Target: holo-[acyl-carrier-protein] synthase from Actinomycetes.

Target sequence: MLGETGIDIVPVARIERLIRDHGDGFLRRWFTAGEIEYCTGKAVPSRHFAARFAAKEAVAKTLPGHWDGPLPWRSIEVVSTPTGAPGIRLSDAPLAIATSAGVGDIRISLSHCDDYATAVAITTLSAERRDGP

Starting minibinder sequence: GEEKVGKATLKKIKDKTFRIRFSLSDYITSSDFREALEYILENHGFNADSFKLSLSKDGKYLYIYVKRQ

Predicted structure:
């Protein structure tokens, strides 16, 4: 069953400025060590960081509720699946919210060009709710 | 032909595969994407369960290819 959808579009230059201005502080706030390792291994890391930034935003838009305090961006992790396609691993508050909302699957796709990175996310709903009467 | 669904333009690529196009000059939201997917379900009879993004080289369009496996 189709759950929610999310879309986000991020100028690559915005990510370049954040990295230039804040360096590791920005990177560690938004990305896991695994994501940083993956992106810094690419020819143009800023494009890959921008795509993951967009993916986290798109996934967050599929989840209900408010995000209190600092956003839990590292808890919405972009991972590589065995086929090499991008996937999502949730932990902590995002995982709890998705579970409570009955989310079964989260699927994403990313793309970038010179100037922009984009991501979309689709969730599916589990056939059974977690809580019963 | 092509079908307009809100801000999206839909094109059938092949059985159970559609291309959704948005102009990046528009303000595009998650609701716009959901509306296109719901239209496909209601009018073409399937839920998309996989998709692939593509940005046009000139940065003017966002394409979302959606299909049922």
């Amino acid at each position: 069953m189709l759950g929610e959808t999310g879309i986000d579009i991020v100028p690559v230059a915005r990510i370049e400025r954040l990295i230039r201005d804040h360096g590791d502080g920005f990177l560690r706030r938004w990305f896991t060590a695994g994501e940083i390792e993956y992106c810094t291994g690419k020819a143009v890391p800023s494009r890959h960081f921008a795509a993951r930034f967009a993916a986290k935003e798109a996934v967050a838009k599929t989840l209900p509720g408010h995000w209190d305090g600092p956003l839990p961006w590292r808890s919405i992790e972009v991972v590589s699946t065995p086929t090499g396609a991008p996937g999502i691993r949730l932990s902590d508050a995002p995982l709890a919210i998705a579970t409570s909302a009955g989310v079964g699957d989260i699927r994403i796709s990313l793309s970038h060009c010179d100037d922009y990175a984009t991501a979309v996310a689709i969730t599916t709903l589990s056939a059974e709710r977690r809580d019963g009467p | 032909g092509e079908e307009k669904v809100g801000k999206a333009t839909l094109k059938k690529i092949k059985d159970k595969t559609f291309r959704i196009r948005f102009s990046l000059s528009d303000y595009i939201t998650s609701s716009d994407f959901r509306e296109a997917l719901e239209y496909i379900l209601e009018n073409h009879g399937f839920n998309a369960d996989s998709f692939k993004l593509s940005l046009s080289k000139d940065g003017k369009y966002l394409y979302i290819y959606v299909k049922r496996q």

All structures and outcomes here are computed predictions, and none has been tested by experiment.

## Candidate 1: F33W+K52N

If we introduce F33W+K52N, we see looser predicted binding than in the starting design. The binder's helical Phe33 rests against target Thr5, Val120 and Ile122, while its Lys52 only grazes target Ser109. The variant cannot be placed reliably. Tryptophan may be too bulky here, but the two changes cannot be judged separately.

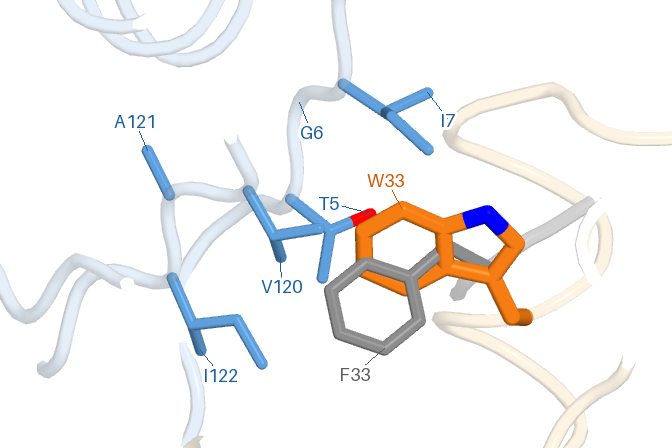
F33W, with the old side chain in gray, the new one in orange, and target residues including Thr5, Val120 and Ile122 in blue. Each close-up shows one of several predicted models, with close polar atoms joined by dashes; a bond that most other predictions lack is treated as absent in the text.

## Candidate 2: F33Q

Note on F33Q: predicted binding goes down. Glutamine keeps target Thr5 and Val120 and reaches Ile7, but loses Ile122, and the binder's Ser30 and Leu37 also shed contacts. A polar amide is probably a poor substitute for a phenyl ring on this largely hydrophobic patch.

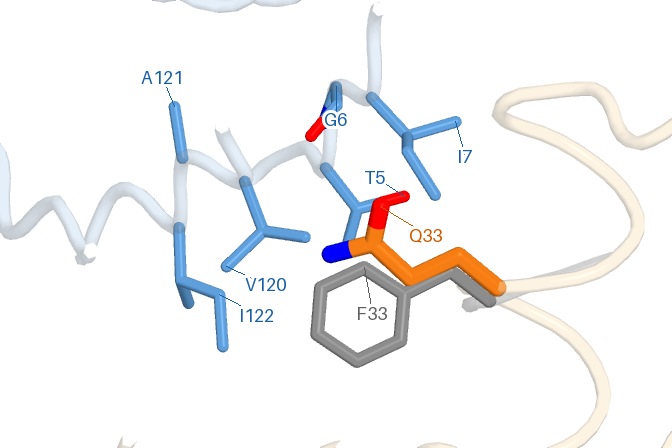
F33Q beside target Thr5, Ile7, Val120 and Ile122.

## Candidate 3: R34L

The R34L variant is predicted to bind the target worse than the starting design. From the binder's helix, Arg34 forms a salt bridge with target Glu4, hydrogen-bonds to the Gly3 backbone and leans on Thr5. Leucine can make neither polar interaction and only brushes Thr5, which likely explains the decline.

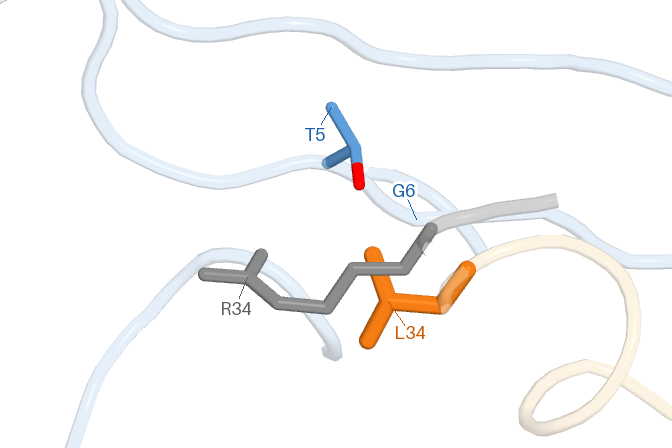
R34L near target Thr5 and Gly6, with the old binder laid onto the new pose.

## Candidate 4: L53P

Should the binder carry L53P, its affinity is expected to hold about steady. Leu53, in the binder's fourth strand, makes a backbone hydrogen bond to target Ser109 and contacts Leu110, Thr118 and Val120. Proline, which has no backbone NH, loses that bond but keeps most of the packing. New backbone bonds, from Pro53 to target Ser111 and from binder Phe51 to target Ser109, may compensate. The change is not kept.

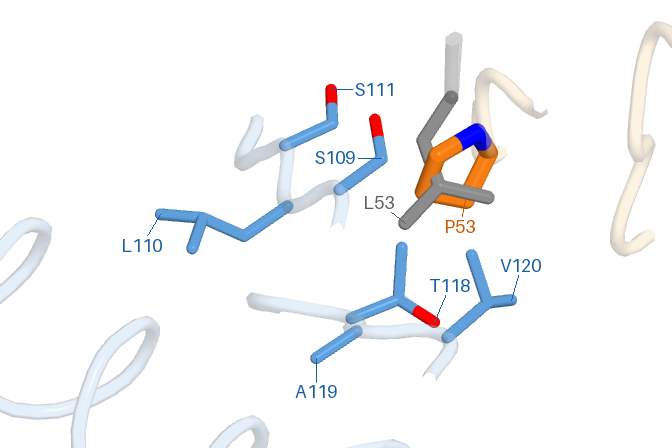
L53P among target Ser109, Ser111, Thr118 and Val120.

## Candidate 5: L53Y

If we introduce L53Y, we see far looser predicted binding. Where binder Leu53 lies close against the target strands bearing Ser109 and Val120, there may be too little room for a rigid aromatic ring. No dependable pose emerges to confirm this.

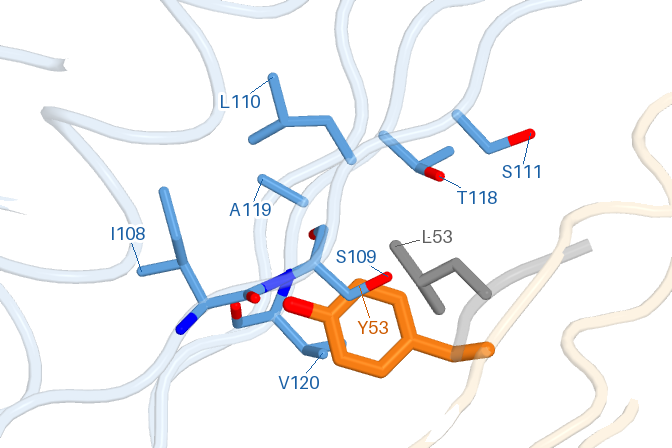
L53Y laid onto the earlier design's pose, near target Ser109, Leu110, Thr118 and Val120.

## Candidate 6: S30L

Note on S30L: predicted binding drops sharply. Ser30, in the binder's helix, sits against target Gly6 and hydrogen-bonds to the backbone of Thr5 and Ile7. Leucine removes the hydroxyl and adds bulk, plausibly spoiling this close approach, though the variant's placement is uncertain.

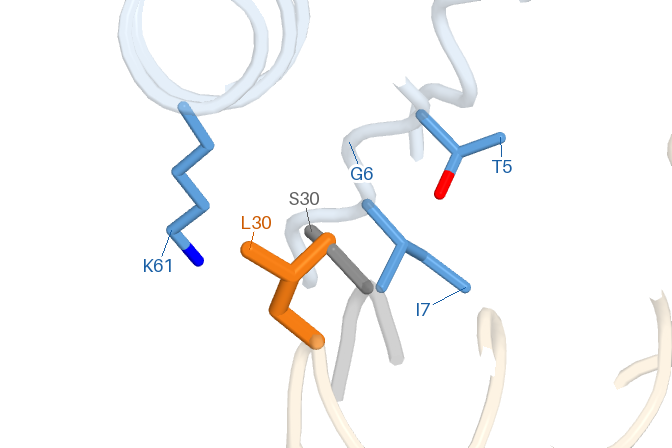
S30L beside target Thr5, Gly6, Ile7 and Lys61.

## Candidate 7: L24I

The L24I variant is a better predicted binder than the starting design. Leu24, in a binder loop, hardly reaches target Ile9, whereas isoleucine settles against both Ile9 and Tyr116. Moving the side chain's branch point seems to improve the hydrophobic fit, although binder Leu37 loses touch with target Leu2. L24I is carried forward.

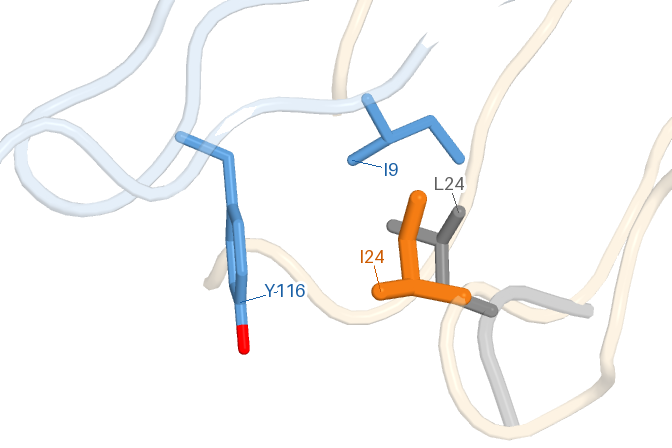
L24I next to target Ile9 and Tyr116.

## Candidate 8: I28V+F51R

Should the binder carry I28V+F51R, its predicted affinity falls steeply. Both positions lie in binder loops, and Val28 preserves the contact with target Ile7. Phe51 covers target Arg107, Ile108, Ser109, Val120 and Ile122, but arginine retains only the Ile122 packing and puts a positive charge near Arg107. Repulsion and lost packing are plausible causes, though F51R is not tested alone.

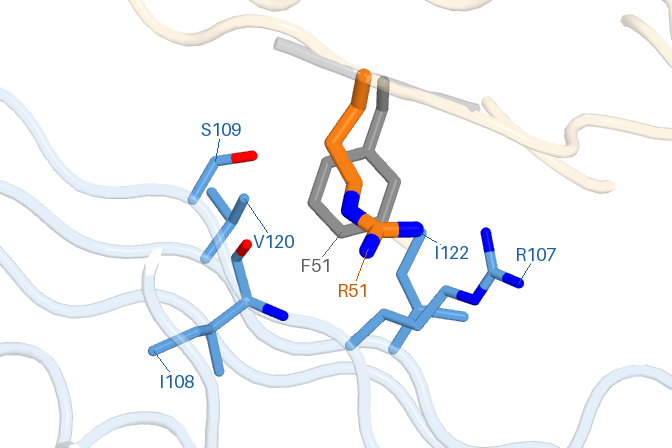
F51R near target Arg107, Ile108, Val120 and Ile122.

## Candidate 9: T29M+L55R

With T29M+L55R introduced, modelled binding is much looser. The binder's loop residue Thr29 only skims target Ile7, while its strand residue Leu55 contacts target His112, Cys113, Tyr116 and Thr118. A long, charged arginine may not suit that niche, but with two changes and no trustworthy pose, the cause stays open.

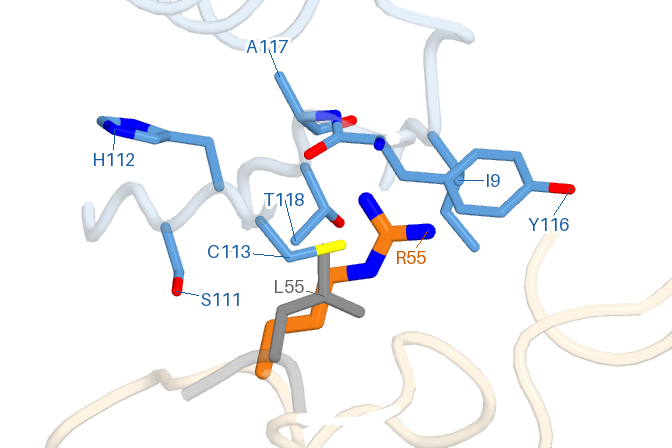
L55R laid onto the earlier design's pose, near target His112, Cys113, Tyr116 and Thr118.

## Candidate 10: L55I

Note on L55I: predicted binding goes up. Isoleucine keeps the backbone hydrogen bond to target Ser111 and the contacts with His112, Cys113 and Tyr116, while trading packing against Thr118 for Ser111. Binder Ile64 also gains target Val120. Beta-branched residues favor strands, which may help here. L55I joins L24I in the best design so far.

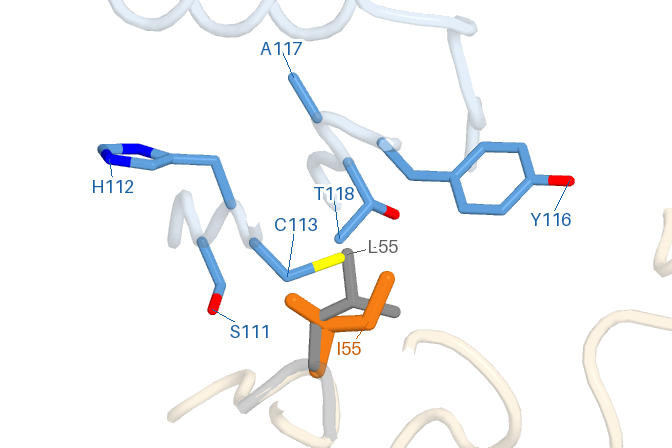
L55I beside target Ser111, His112, Cys113 and Tyr116.

## Candidate 11: S30N

The S30N variant is predicted to bind about as well as the best design so far. Asparagine still touches target Gly6 and hydrogen-bonds to the Thr5 backbone, though the bond to Ile7 disappears. Set beside S30L, this suggests that the site accepts compact polar side chains. Serine stays.

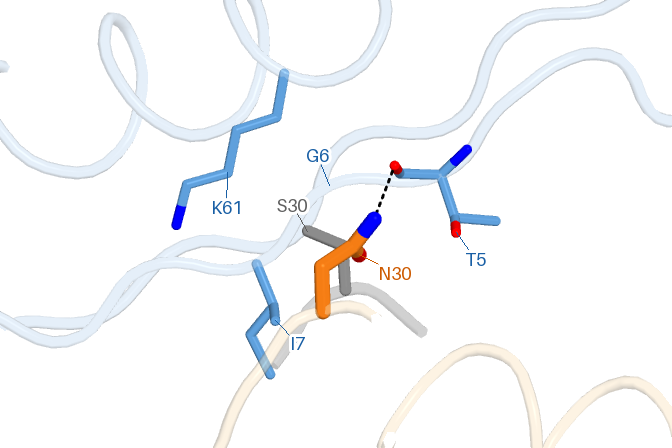
S30N near target Thr5, Gly6 and Ile7.

## Candidate 12: F51L+L53S

Should the binder carry F51L+L53S, its predicted affinity rises. Leu51 maintains hydrophobic contact with target Ile108, Val120 and Ile122. Ser53 gives up most of leucine's packing, but keeps the backbone bond to target Ser109 and adds hydrogen bonds to that residue's backbone and side chain. Binder Phe46 also gains target Thr124. The extra bonds may offset the lost packing, but neither change can be credited alone. Both are carried forward.

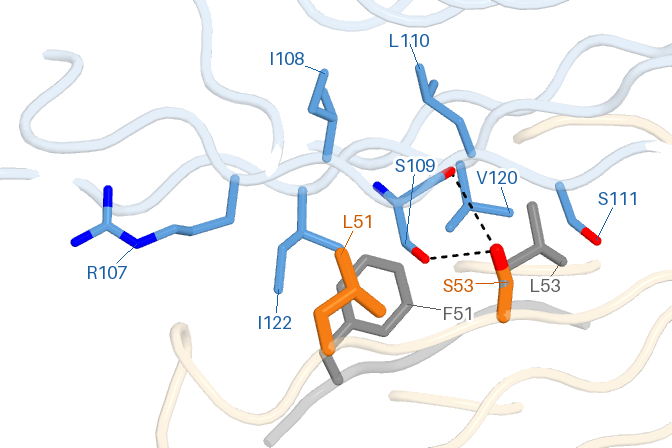
F51L+L53S with target Arg107, Ile108, Ser109, Val120 and Ile122.

## Candidate 13: E38H

If we introduce E38H, predicted binding stays roughly level. In the binder's helix, histidine rests on target Leu2, which glutamate scarcely reaches. Binder Tyr27 gains target Asp8 and Ile9, but binder Ser30 exchanges its contacts with target Thr5, Gly6 and Ile7 for a hydrogen bond to Lys61. Gains and losses appear to cancel, and Glu38 stays.

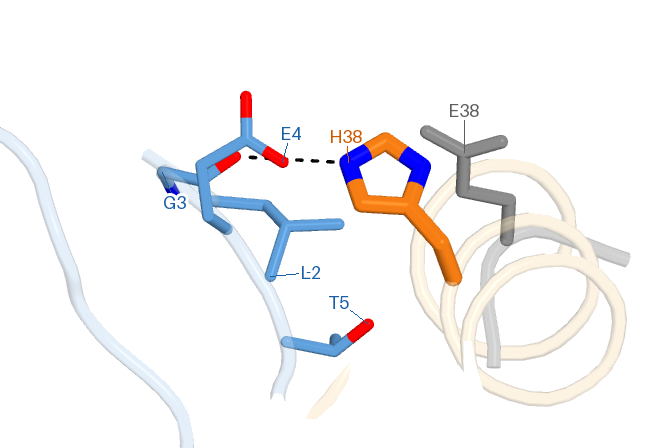
E38H near target Leu2 and Glu4, with the old binder laid onto the new pose.

## Candidate 14: G59M

Note on G59M: computed binding goes down a long way. The binder's loop residue Gly59 makes only faint contact with target Cys113 and Tyr116. Methionine engages both, along with Ser111, His112 and Ala117, but the pose shifts. Binder Ile24 loses target Ile9, and binder Ser30 loses target Gly6 and Ile7. The added bulk may disturb more valuable contacts, or the loop may need glycine's flexibility.

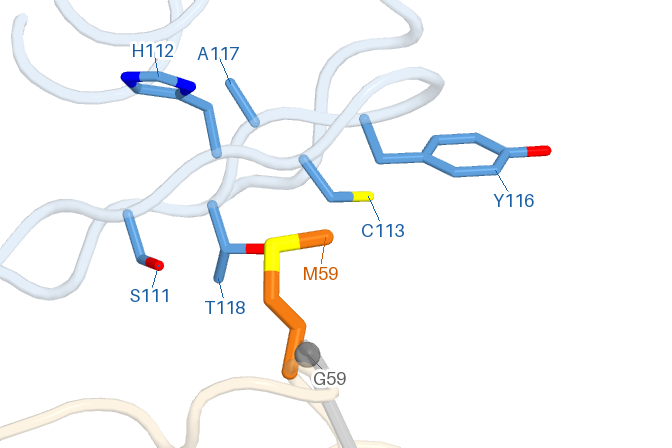
G59M near target His112, Cys113 and Tyr116, with the old binder laid onto the new pose.

## Candidate 15: I24Y+G59M

The I24Y+G59M variant is a far worse predicted binder than the best design so far. Tyr24 keeps target Ile9, adds Ile7 and hydrogen-bonds to Thr118, while Met59 again lies against target Cys113 and Tyr116. Elsewhere, binder Phe46 loses target Leu2, Ile122 and Thr124. Tyrosine does not rescue G59M, and its own effect is unknown.

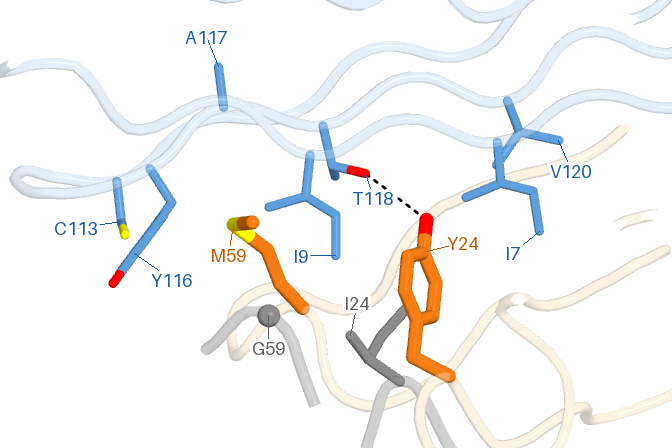
I24Y+G59M near target Ile9, Cys113, Tyr116 and Thr118, with the old binder laid onto the new pose.

## Candidate 16: L62A

Should the binder carry L62A, its affinity is expected to fall. Leu62 reaches from the binder's fifth strand to target Ile7 and Thr118. Alanine retains only a marginal contact with Thr118, probably leaving a gap in the packing.

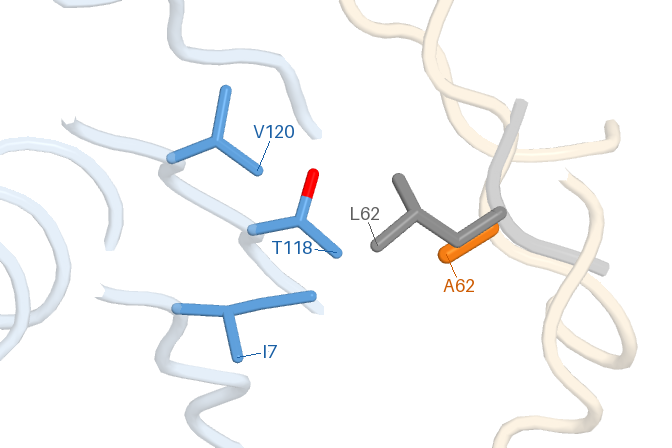
L62A beside target Ile7, Thr118 and Val120.

## Candidate 17: S53G+S54D

If we introduce S53G+S54D, we see looser predicted binding. In the binder's fourth strand, Gly53 keeps the backbone bond to target Ser109, but loses serine's side-chain bonds and its contact with target Val120. Binder position 54 only grazes target Ser111 either way. The missing hydroxyl at 53 is a likely cause, though aspartate, a poor strand former, may contribute.

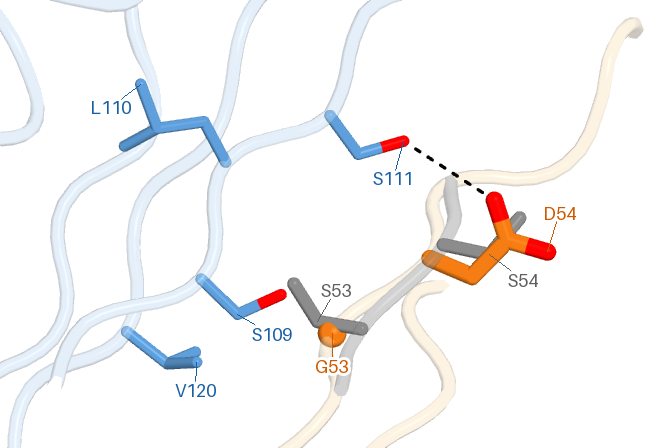
S53G+S54D near target Ser109, Ser111 and Val120.

## Candidate 18: L37D

Note on L37D: predicted binding drops heavily. The binder's helical Leu37 nestles against target Leu2 and Ile122, and the aspartate variant has no reliable placement. Putting a short, charged side chain against these hydrophobic residues is probably costly.

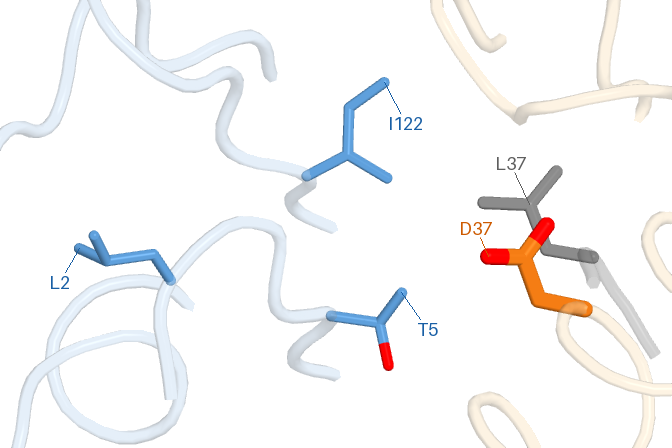
L37D beside target Leu2, Thr5 and Ile122.

## What the predictions favor

The best design overall is candidate 12, carrying L24I+F51L+L53S+L55I. It is predicted to bind far better than the starting design, and its interface is modelled with confidence.

Final sequence: GEEKVGKATLKKIKDKTFRIRFSISDYITSSDFREALEYILENHGFNADSLKSSISKDGKYLYIYVKRQ

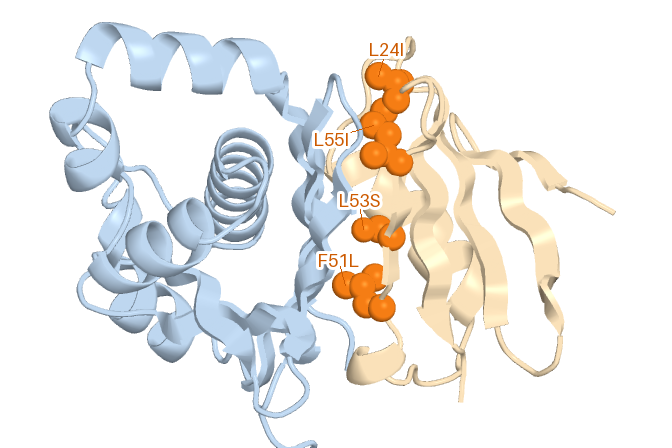
The final complex, with the target in pale blue, the binder in pale orange and side chains that differ from the start as orange spheres.

The predictions favor hydrophobic cover of the target's strands. Binder Phe33, Leu37, Phe46, Leu51 and Ile64 share the patch around target Leu2, Val120 and Ile122, while binder Ile24, Ile28 and Leu62 cover target Ile7 and Ile9. Binder Ile55 sits by target His112, Cys113 and Tyr116. Shape appears to matter, since isoleucine is preferred to leucine at both 24 and 55.

The favored polar groups on the binder are a compact hydrogen-bonding residue at 30, against the target backbone around Gly6, and arginine at 34, opposite target Glu4. The binder's fourth strand makes backbone bonds to target Ser109 and Ser111. Within it, position 53 accepts leucine or proline, with serine favored when paired with Leu51.

The predictions argue against glutamine at binder position 33, aspartate at 37, leucine at 30 or 34, tyrosine at 53, methionine in place of Gly59 and alanine at 62. Tryptophan at 33, arginine at 51 or 55 and glycine at 53 also look unfavorable, though each appears only alongside another change. Extra contacts from a larger side chain need not improve predicted binding, particularly when established ones are lost elsewhere.